Designing a nanobody against a Chryseobacterium acyl carrier protein

The target is an acyl carrier protein from an unclassified Chryseobacterium.

Target sequence: MTKQEFLAELKENLEIESEFNFDTKLQELEEWDSMTAMVLIGYVSENFDTVLTSDDIESFNTVNDIIEKIGLDKFS

Starting nanobody, numbered sequentially along the chain: QVQLVESGGGLVQAGGSLRLSCAASGRTLSGYTMAWFRQAPGKEREFVAAVDPDGRTKYADSVKGRFTISRDNAKNTVFLQMNSLKPEDTAVYYCAAVLLRRGDTPREELEYWGQGTQVTVSS

Folding the sequences together gives this model.
């Protein structure tokens, strides 16, 4: 999965209706809440075999931070 | 100390129903988003369903229309009603609680997981 495909998958799976790109400030999104956290934990576990915690999710400022936590080597 | 304890798992025939409960103790979790995850043998943990403090729900596509999540804040308990069960639903089911907020909440209070309850669906 490419980074661009990941961005699109995130927007869809997290049901983000706002403008959404790699530099979007996640903490400022109304959609960025505990529900989103649960979905993200499951999505990343299933698709990247990576365990995210609530602490990880709180630390993310942009989509690029998520990609770095997953590992750049996991993206094509 | 906060504990999440799942119950209601067991062996059931395909097409049957089970109701899982997750009782929380040590803290009132009414402000948390509560969720069920599951992990089948040889597979990664997957999201099943969640309910937030406002009662909004979200379901994995594989369980929509068959599973219903609900919560009873007075009992500090979350439920998963599982209908029309399939062998593919066989897994250990975990209850989780997540609080995603900025501010003073200690990291160790943001996330809790139960120990899991086995659900086995026979054909």

All structures and outcomes here are computed predictions, and none has been measured in the laboratory.

1. What does R101K, in CDR3, do to the starting design, the first template (running best)? Result: Predicted binding is about the same, and the template stays. Binder residue 101 hydrogen-bonds to target E58 through a backbone link that survives the swap. Lysine also keeps the positive charge, which may suit this acidic protein.

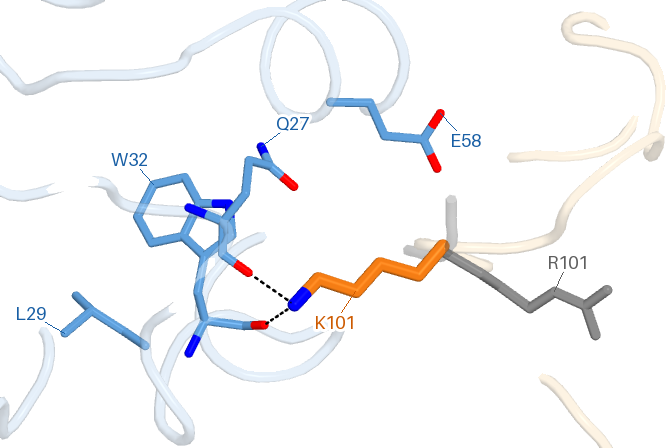
R101K near target W32 and E58, with the old side chain gray, the new one orange and target residues blue. These views use one predicted model apiece and draw its polar contacts as dashes; the text follows the consensus of the predictions, so the two can differ.

2. How does K58S, in CDR2, compare? Result: It is predicted to bind worse and is dropped. Binder K58 forms a salt bridge with target E15 and lies against M35 and V39. Serine only grazes the latter pair, probably lacking both the reach and the charge for this site.

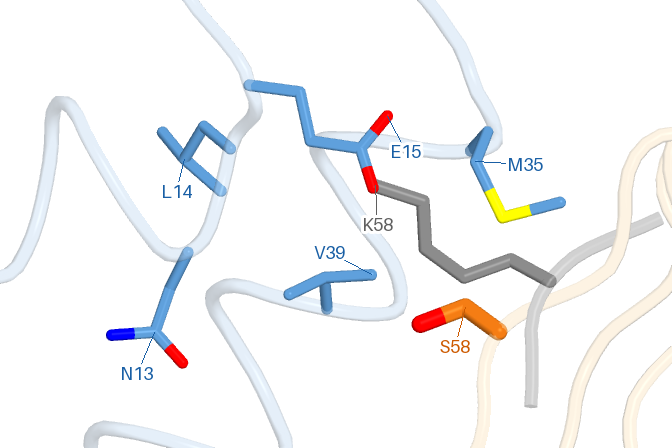
K58S with target E15, M35 and V39.

3. What happens with T57W, also in CDR2? Result: The prediction shows no real change in binding, so the template stands. Threonine and tryptophan alike only brush target M35, suggesting that the extra bulk finds little to grip.

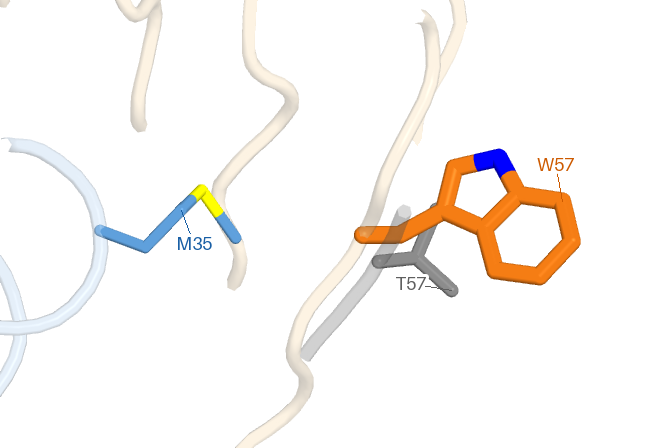
T57W beside target M35.

4. What is the effect of L99R+P106S in CDR3? Result: The pair is predicted to bind far better and becomes the template. Residue 99 only skims target S34 before and after, and 106 makes no lasting contact. Elsewhere, binder T33 gains a hydrogen bond to target S34, and binder R102 gains bonds to target W32 and E58. Binder L100 loses some contacts and R107 its salt bridge. The loop may settle differently, but neither mutation can be credited alone.

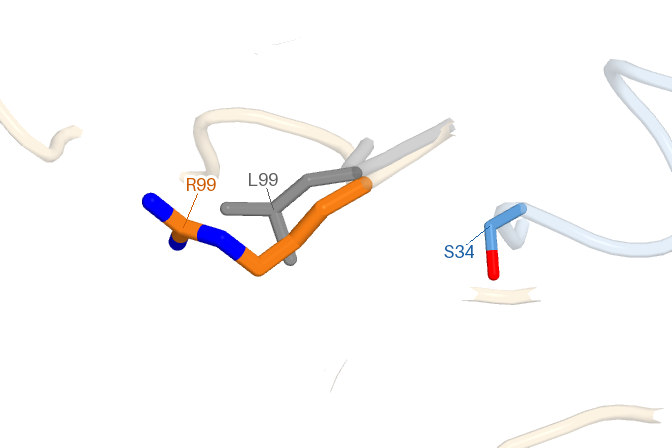
L99R beside target S34.

5. How does the new template respond to D52G+V98G? Result: Predicted binding is worse, and both are discarded. Binder D52 in CDR2 rests on target M35, and V98 in CDR3 on M38, whereas the glycines hardly reach them. Uncovering these methionines is a plausible cost, though the share of each mutation is unknown.

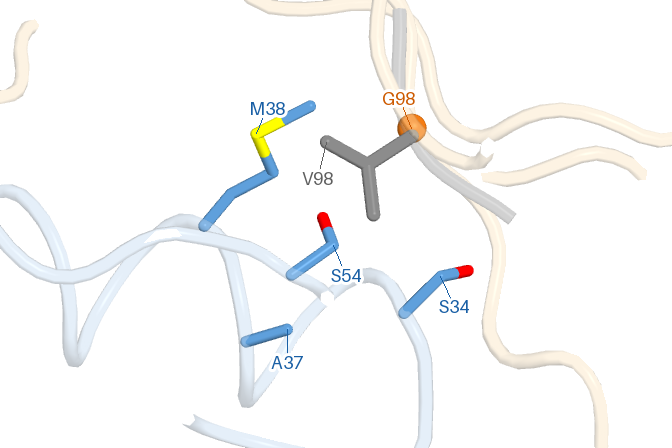
V98G with target S34, A37, M38 and S54.

6. What follows from A97R, at the base of CDR3? Result: This variant is predicted to bind far worse and is rejected. Binder A97 has only marginal contact with target M38, and with arginine no reliable complex emerges. A long, charged side chain may not fit here, but there are no new contacts to confirm that.

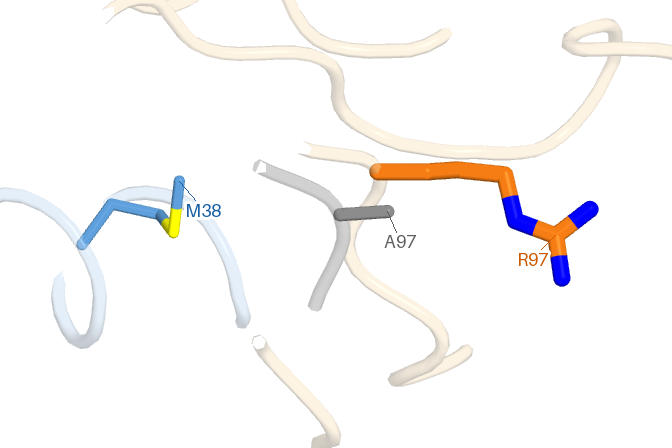
A97R near target M38.

7. How does R101Y fare? Result: The design is predicted to bind far worse, so R101 stays. Tyrosine keeps the backbone hydrogen bond to target E58, while binder R102 loses its own. Since lysine was tolerated in round 1, the loss of positive charge near target D55 and E58 is a reasonable suspect.

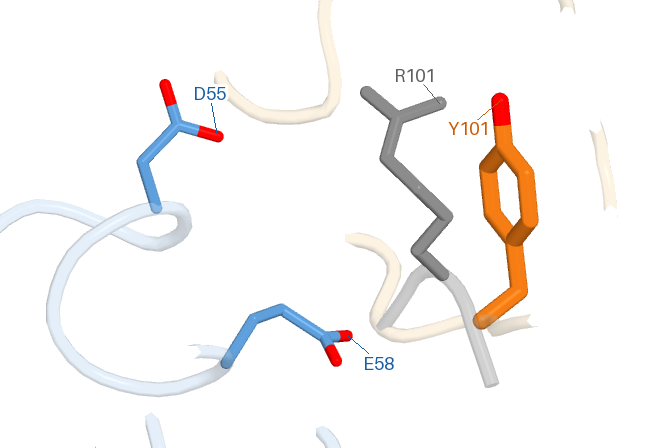
R101Y with target D55 and E58.

8. What does A96Y+L110F, in CDR3, change? Result: Far worse binding is predicted, and the template is unchanged. Binder Y96 presses against target M38 and I41, where alanine only grazed M38. Residue 110 remains at the fringe of target S54. The added contacts do not explain the decline, although crowding is possible.

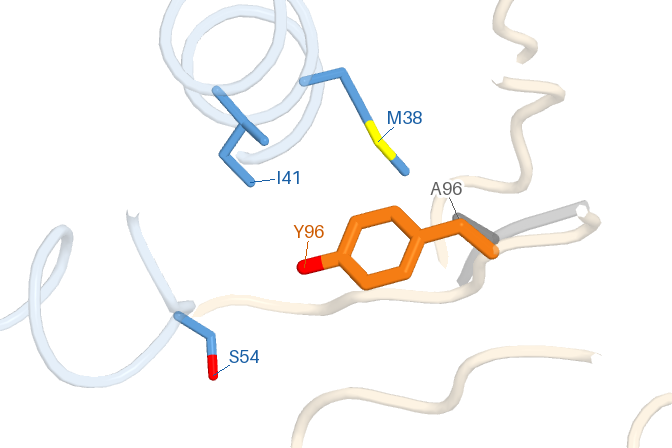
A96Y with target M38, I41 and S54.

9. What comes of R102E+E111A in CDR3? Result: The pair is predicted to bind far worse and is set aside. Binder R102 hydrogen-bonds to target W32 and E58, while glutamate holds no lasting contact and adds negative charge against an acidic protein. Binder E111 lies against target T53 and hydrogen-bonds to S54, which alanine scarcely reaches. Either loss could be responsible.

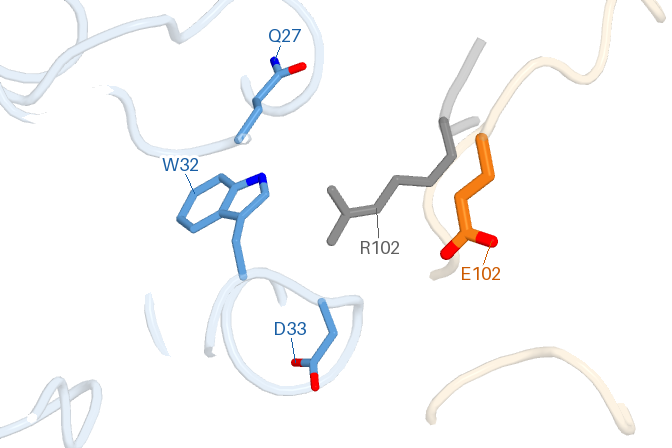
R102E with target Q27, W32 and D33.

10. Does M34W, in CDR1, make a difference? Result: Predicted binding is essentially level, and the template is kept. Binder residue 34 has only slight contact with target M38 in either form. This position usually points into the nanobody core, which would explain the indifference.

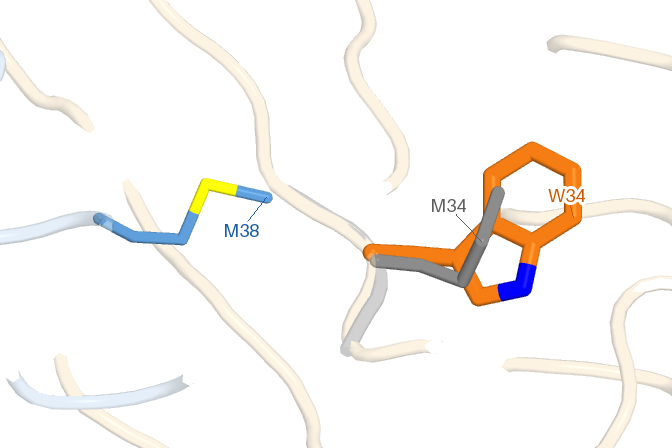
M34W near target M38.

11. How does L110N+E111R compare? Result: It is predicted to bind far worse and is not kept. Binder N110 hydrogen-bonds to target S54 and E58, improving on leucine's faint contact. Binder R111 still lies against target T53 and S54, but trades glutamate's hydrogen bonds to S54 for one to the L52 backbone. The new bonds may not make up for those of E111, though the mutations are not separated.

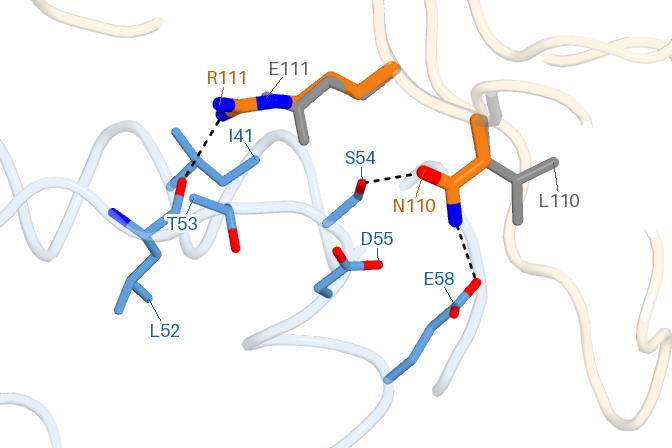
L110N+E111R with target L52, T53, S54, D55 and E58.

12. What happens with A35L in CDR1 and R56N in CDR2, together A35L+R56N? Result: Binding is predicted to be far worse, and the template stands. No dependable binding arrangement is found. Binder A35 sits against target M38, whereas R56 only brushes M35 in this template. Leucine may crowd M38, but R56N cannot be cleared.

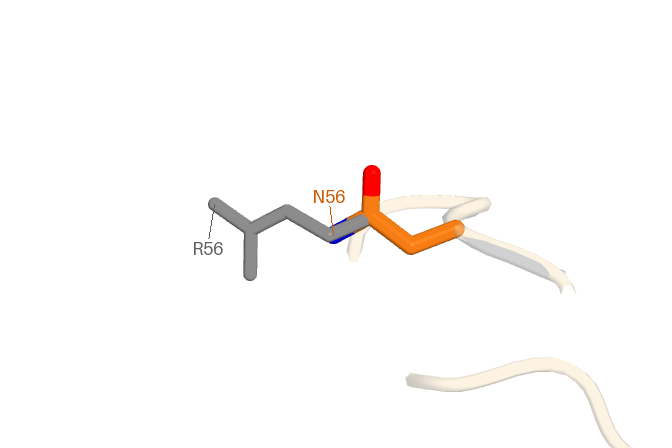
R56N laid onto the earlier design's pose, with no target residue close enough to draw.

13. What is the outcome of A96F+R102S? Result: This combination is predicted to bind far worse and is dropped. Binder F96 meets target M38 and I41 as tyrosine did, while S102 gives up arginine's hydrogen bonds to target W32 and E58. The pattern echoes rounds 8 and 9, although neither position is ever changed alone.

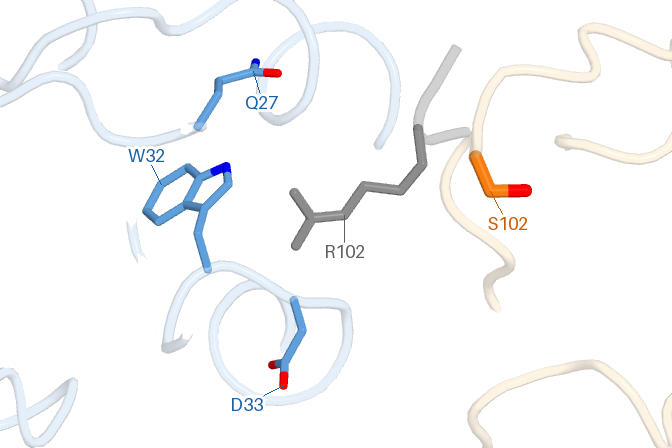
R102S with target Q27, W32 and D33.

14. How does the template take K58L? Result: Far worse binding is predicted, so lysine stays. Binder L58 keeps contact with target M35 but loses V39 and the salt bridge to E15. Together with K58S, this suggests that the site wants a long chain with a positive tip, and that hydrophobicity alone is insufficient.

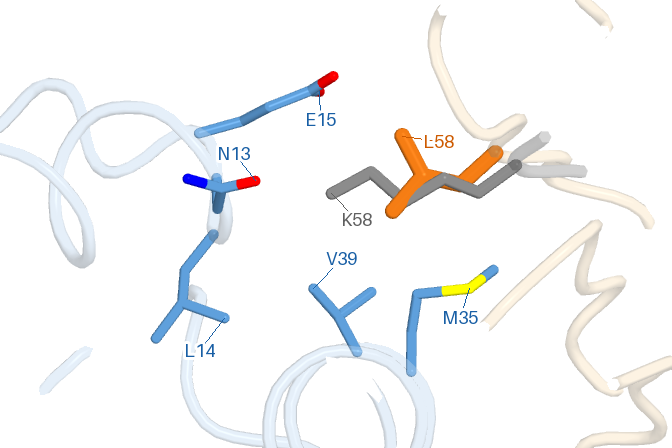
K58L with target E15, M35 and V39.

15. What does T33G+M34F do in CDR1? Result: The pair is predicted to bind about as well as the template, which remains. Glycine gives up binder T33's hydrogen bond to target S34 and its close fit against S34 and M38. Binder residue 34 stays peripheral. T33's contacts seem dispensable here, perhaps offset by binder A50 now meeting target M38.

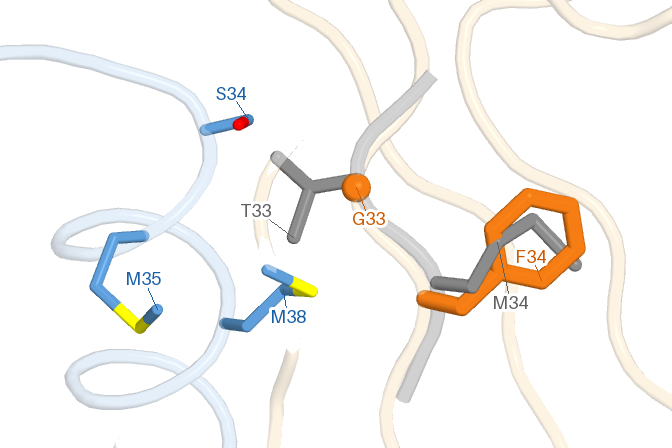
T33G+M34F with target S34, M35 and M38.

16. What is the effect of V98L? Result: The design is predicted to bind better and becomes the template. Binder V98 rests only on target M38, while leucine also reaches S34, A37 and S54. The longer hydrophobic chain probably fills this space more completely, consistent with the decline when glycine was part of round 5. The gain comes despite binder R102 losing its backbone bond to target E58.

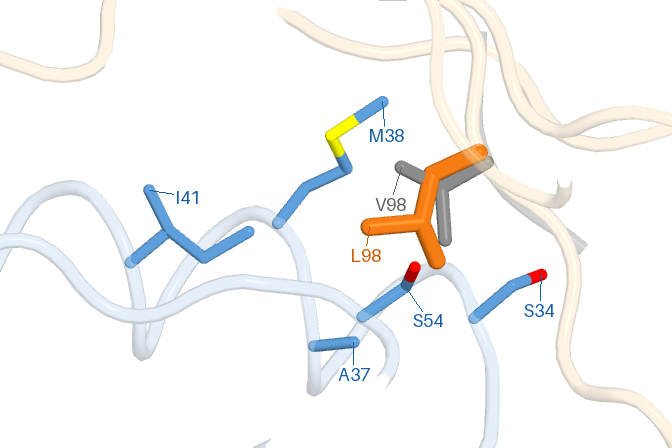
V98L with target S34, A37, M38, I41 and S54.

17. How does A50F+K58Y, in CDR2, fare? Result: It is predicted to bind far worse and is rejected. Binder F50 extends alanine's contact with target M35 to M38 and V39, while Y58 retains V39 but loses E15 and M35. The nanobody shifts, and its F37 leaves target M38. The rings may displace it, with the missing lysine a further likely cost.

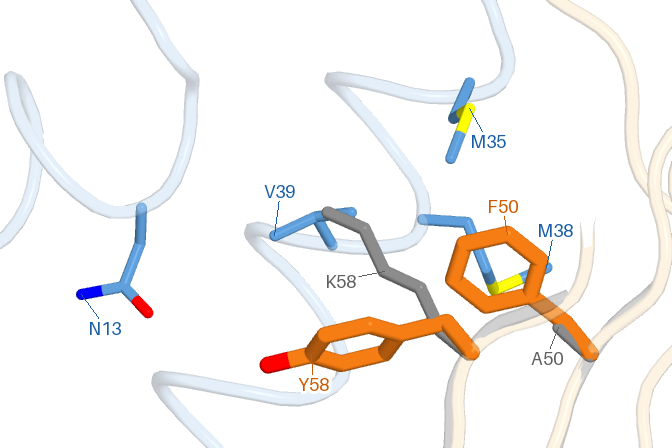
A50F+K58Y with target M35, M38 and V39, the old binder laid onto the new pose.

18. What changes with L110R? Result: Predicted binding hardly moves, and L110 is retained. In this template binder L110 lies against target E58, whereas arginine makes no lasting contact. Binder R101 gains a salt bridge to E58, perhaps compensating. This tolerance hints that the partner mutations mattered more in rounds 8 and 11, without proving it.

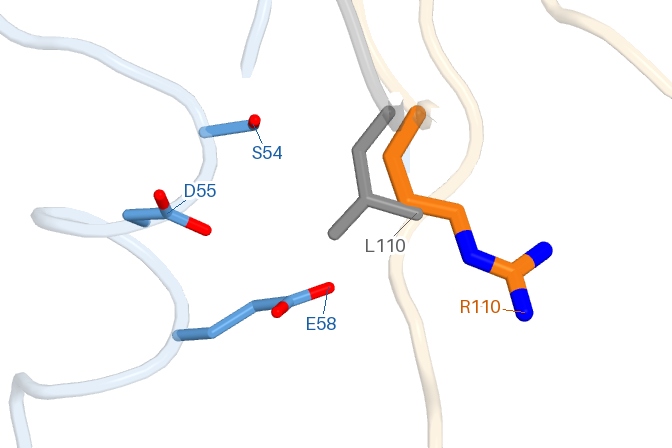
L110R with target S54, D55 and E58.

19. What does T33L+K58P do? Result: The variant is predicted to bind far worse and is discarded. It yields no trustworthy complex, leaving no counterpart to binder T33's contacts with target S34 and M38, or K58's with E15, M35 and V39. Proline removes the lysine and may distort its strand, but T33L could also contribute.

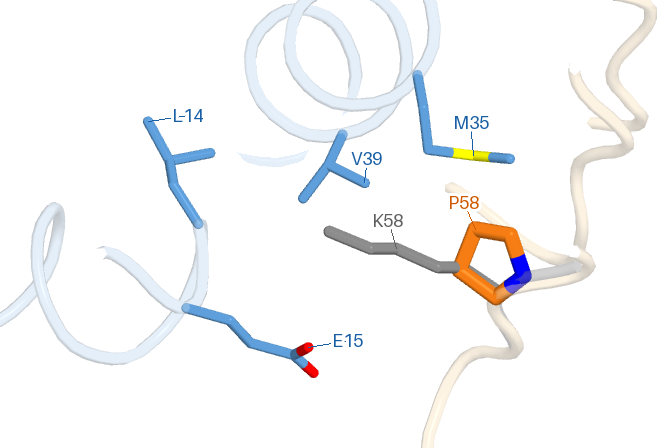
K58P laid onto the earlier design's pose, with target E15, M35 and V39.

The best design is the round 16 template, carrying V98L+L99R+P106S. It is predicted to bind far better than the start, with a confidently modelled interface.

Final sequence: QVQLVESGGGLVQAGGSLRLSCAASGRTLSGYTMAWFRQAPGKEREFVAAVDPDGRTKYADSVKGRFTISRDNAKNTVFLQMNSLKPEDTAVYYCAALRLRRGDTSREELEYWGQGTQVTVSS

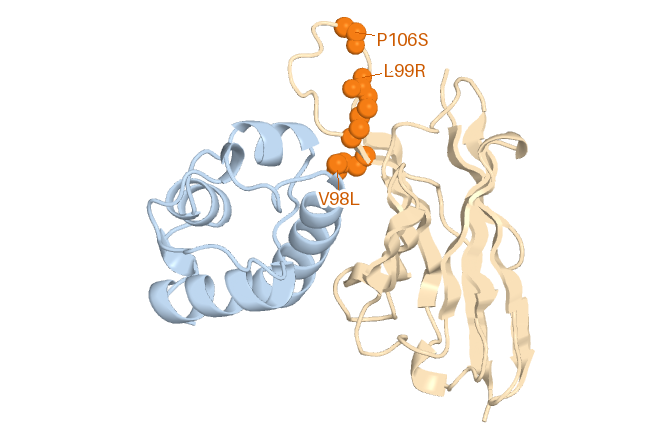
The final complex, with the target pale blue, the binder pale orange and side chains that differ from the start as orange spheres.

The predictions favor a binder that covers target M35, M38, V39 and I41 with well-fitted hydrophobic side chains. Binder F37 and F47 in the framework and the small A35 and A50 provide this cover, while leucine at 98 fills the space between target S34, M38 and S54.

Around that patch, they favor lysine at binder 58 by target E15, and a positive residue at 101 near E58. R102 and E111, which hydrogen-bond to target W32 and S54, look worth keeping, although that evidence comes from paired mutations. R99 and S106 are best carried together. Binder positions 34, 57 and 110 tolerate some change without predicted gain.

The predictions argue against replacing K58, removing the charge at 101, or enlarging the alanines at 35, 50, 96 and 97, though only 97 among these alanines is tested alone. Extra contacts do not by themselves mean better predicted binding.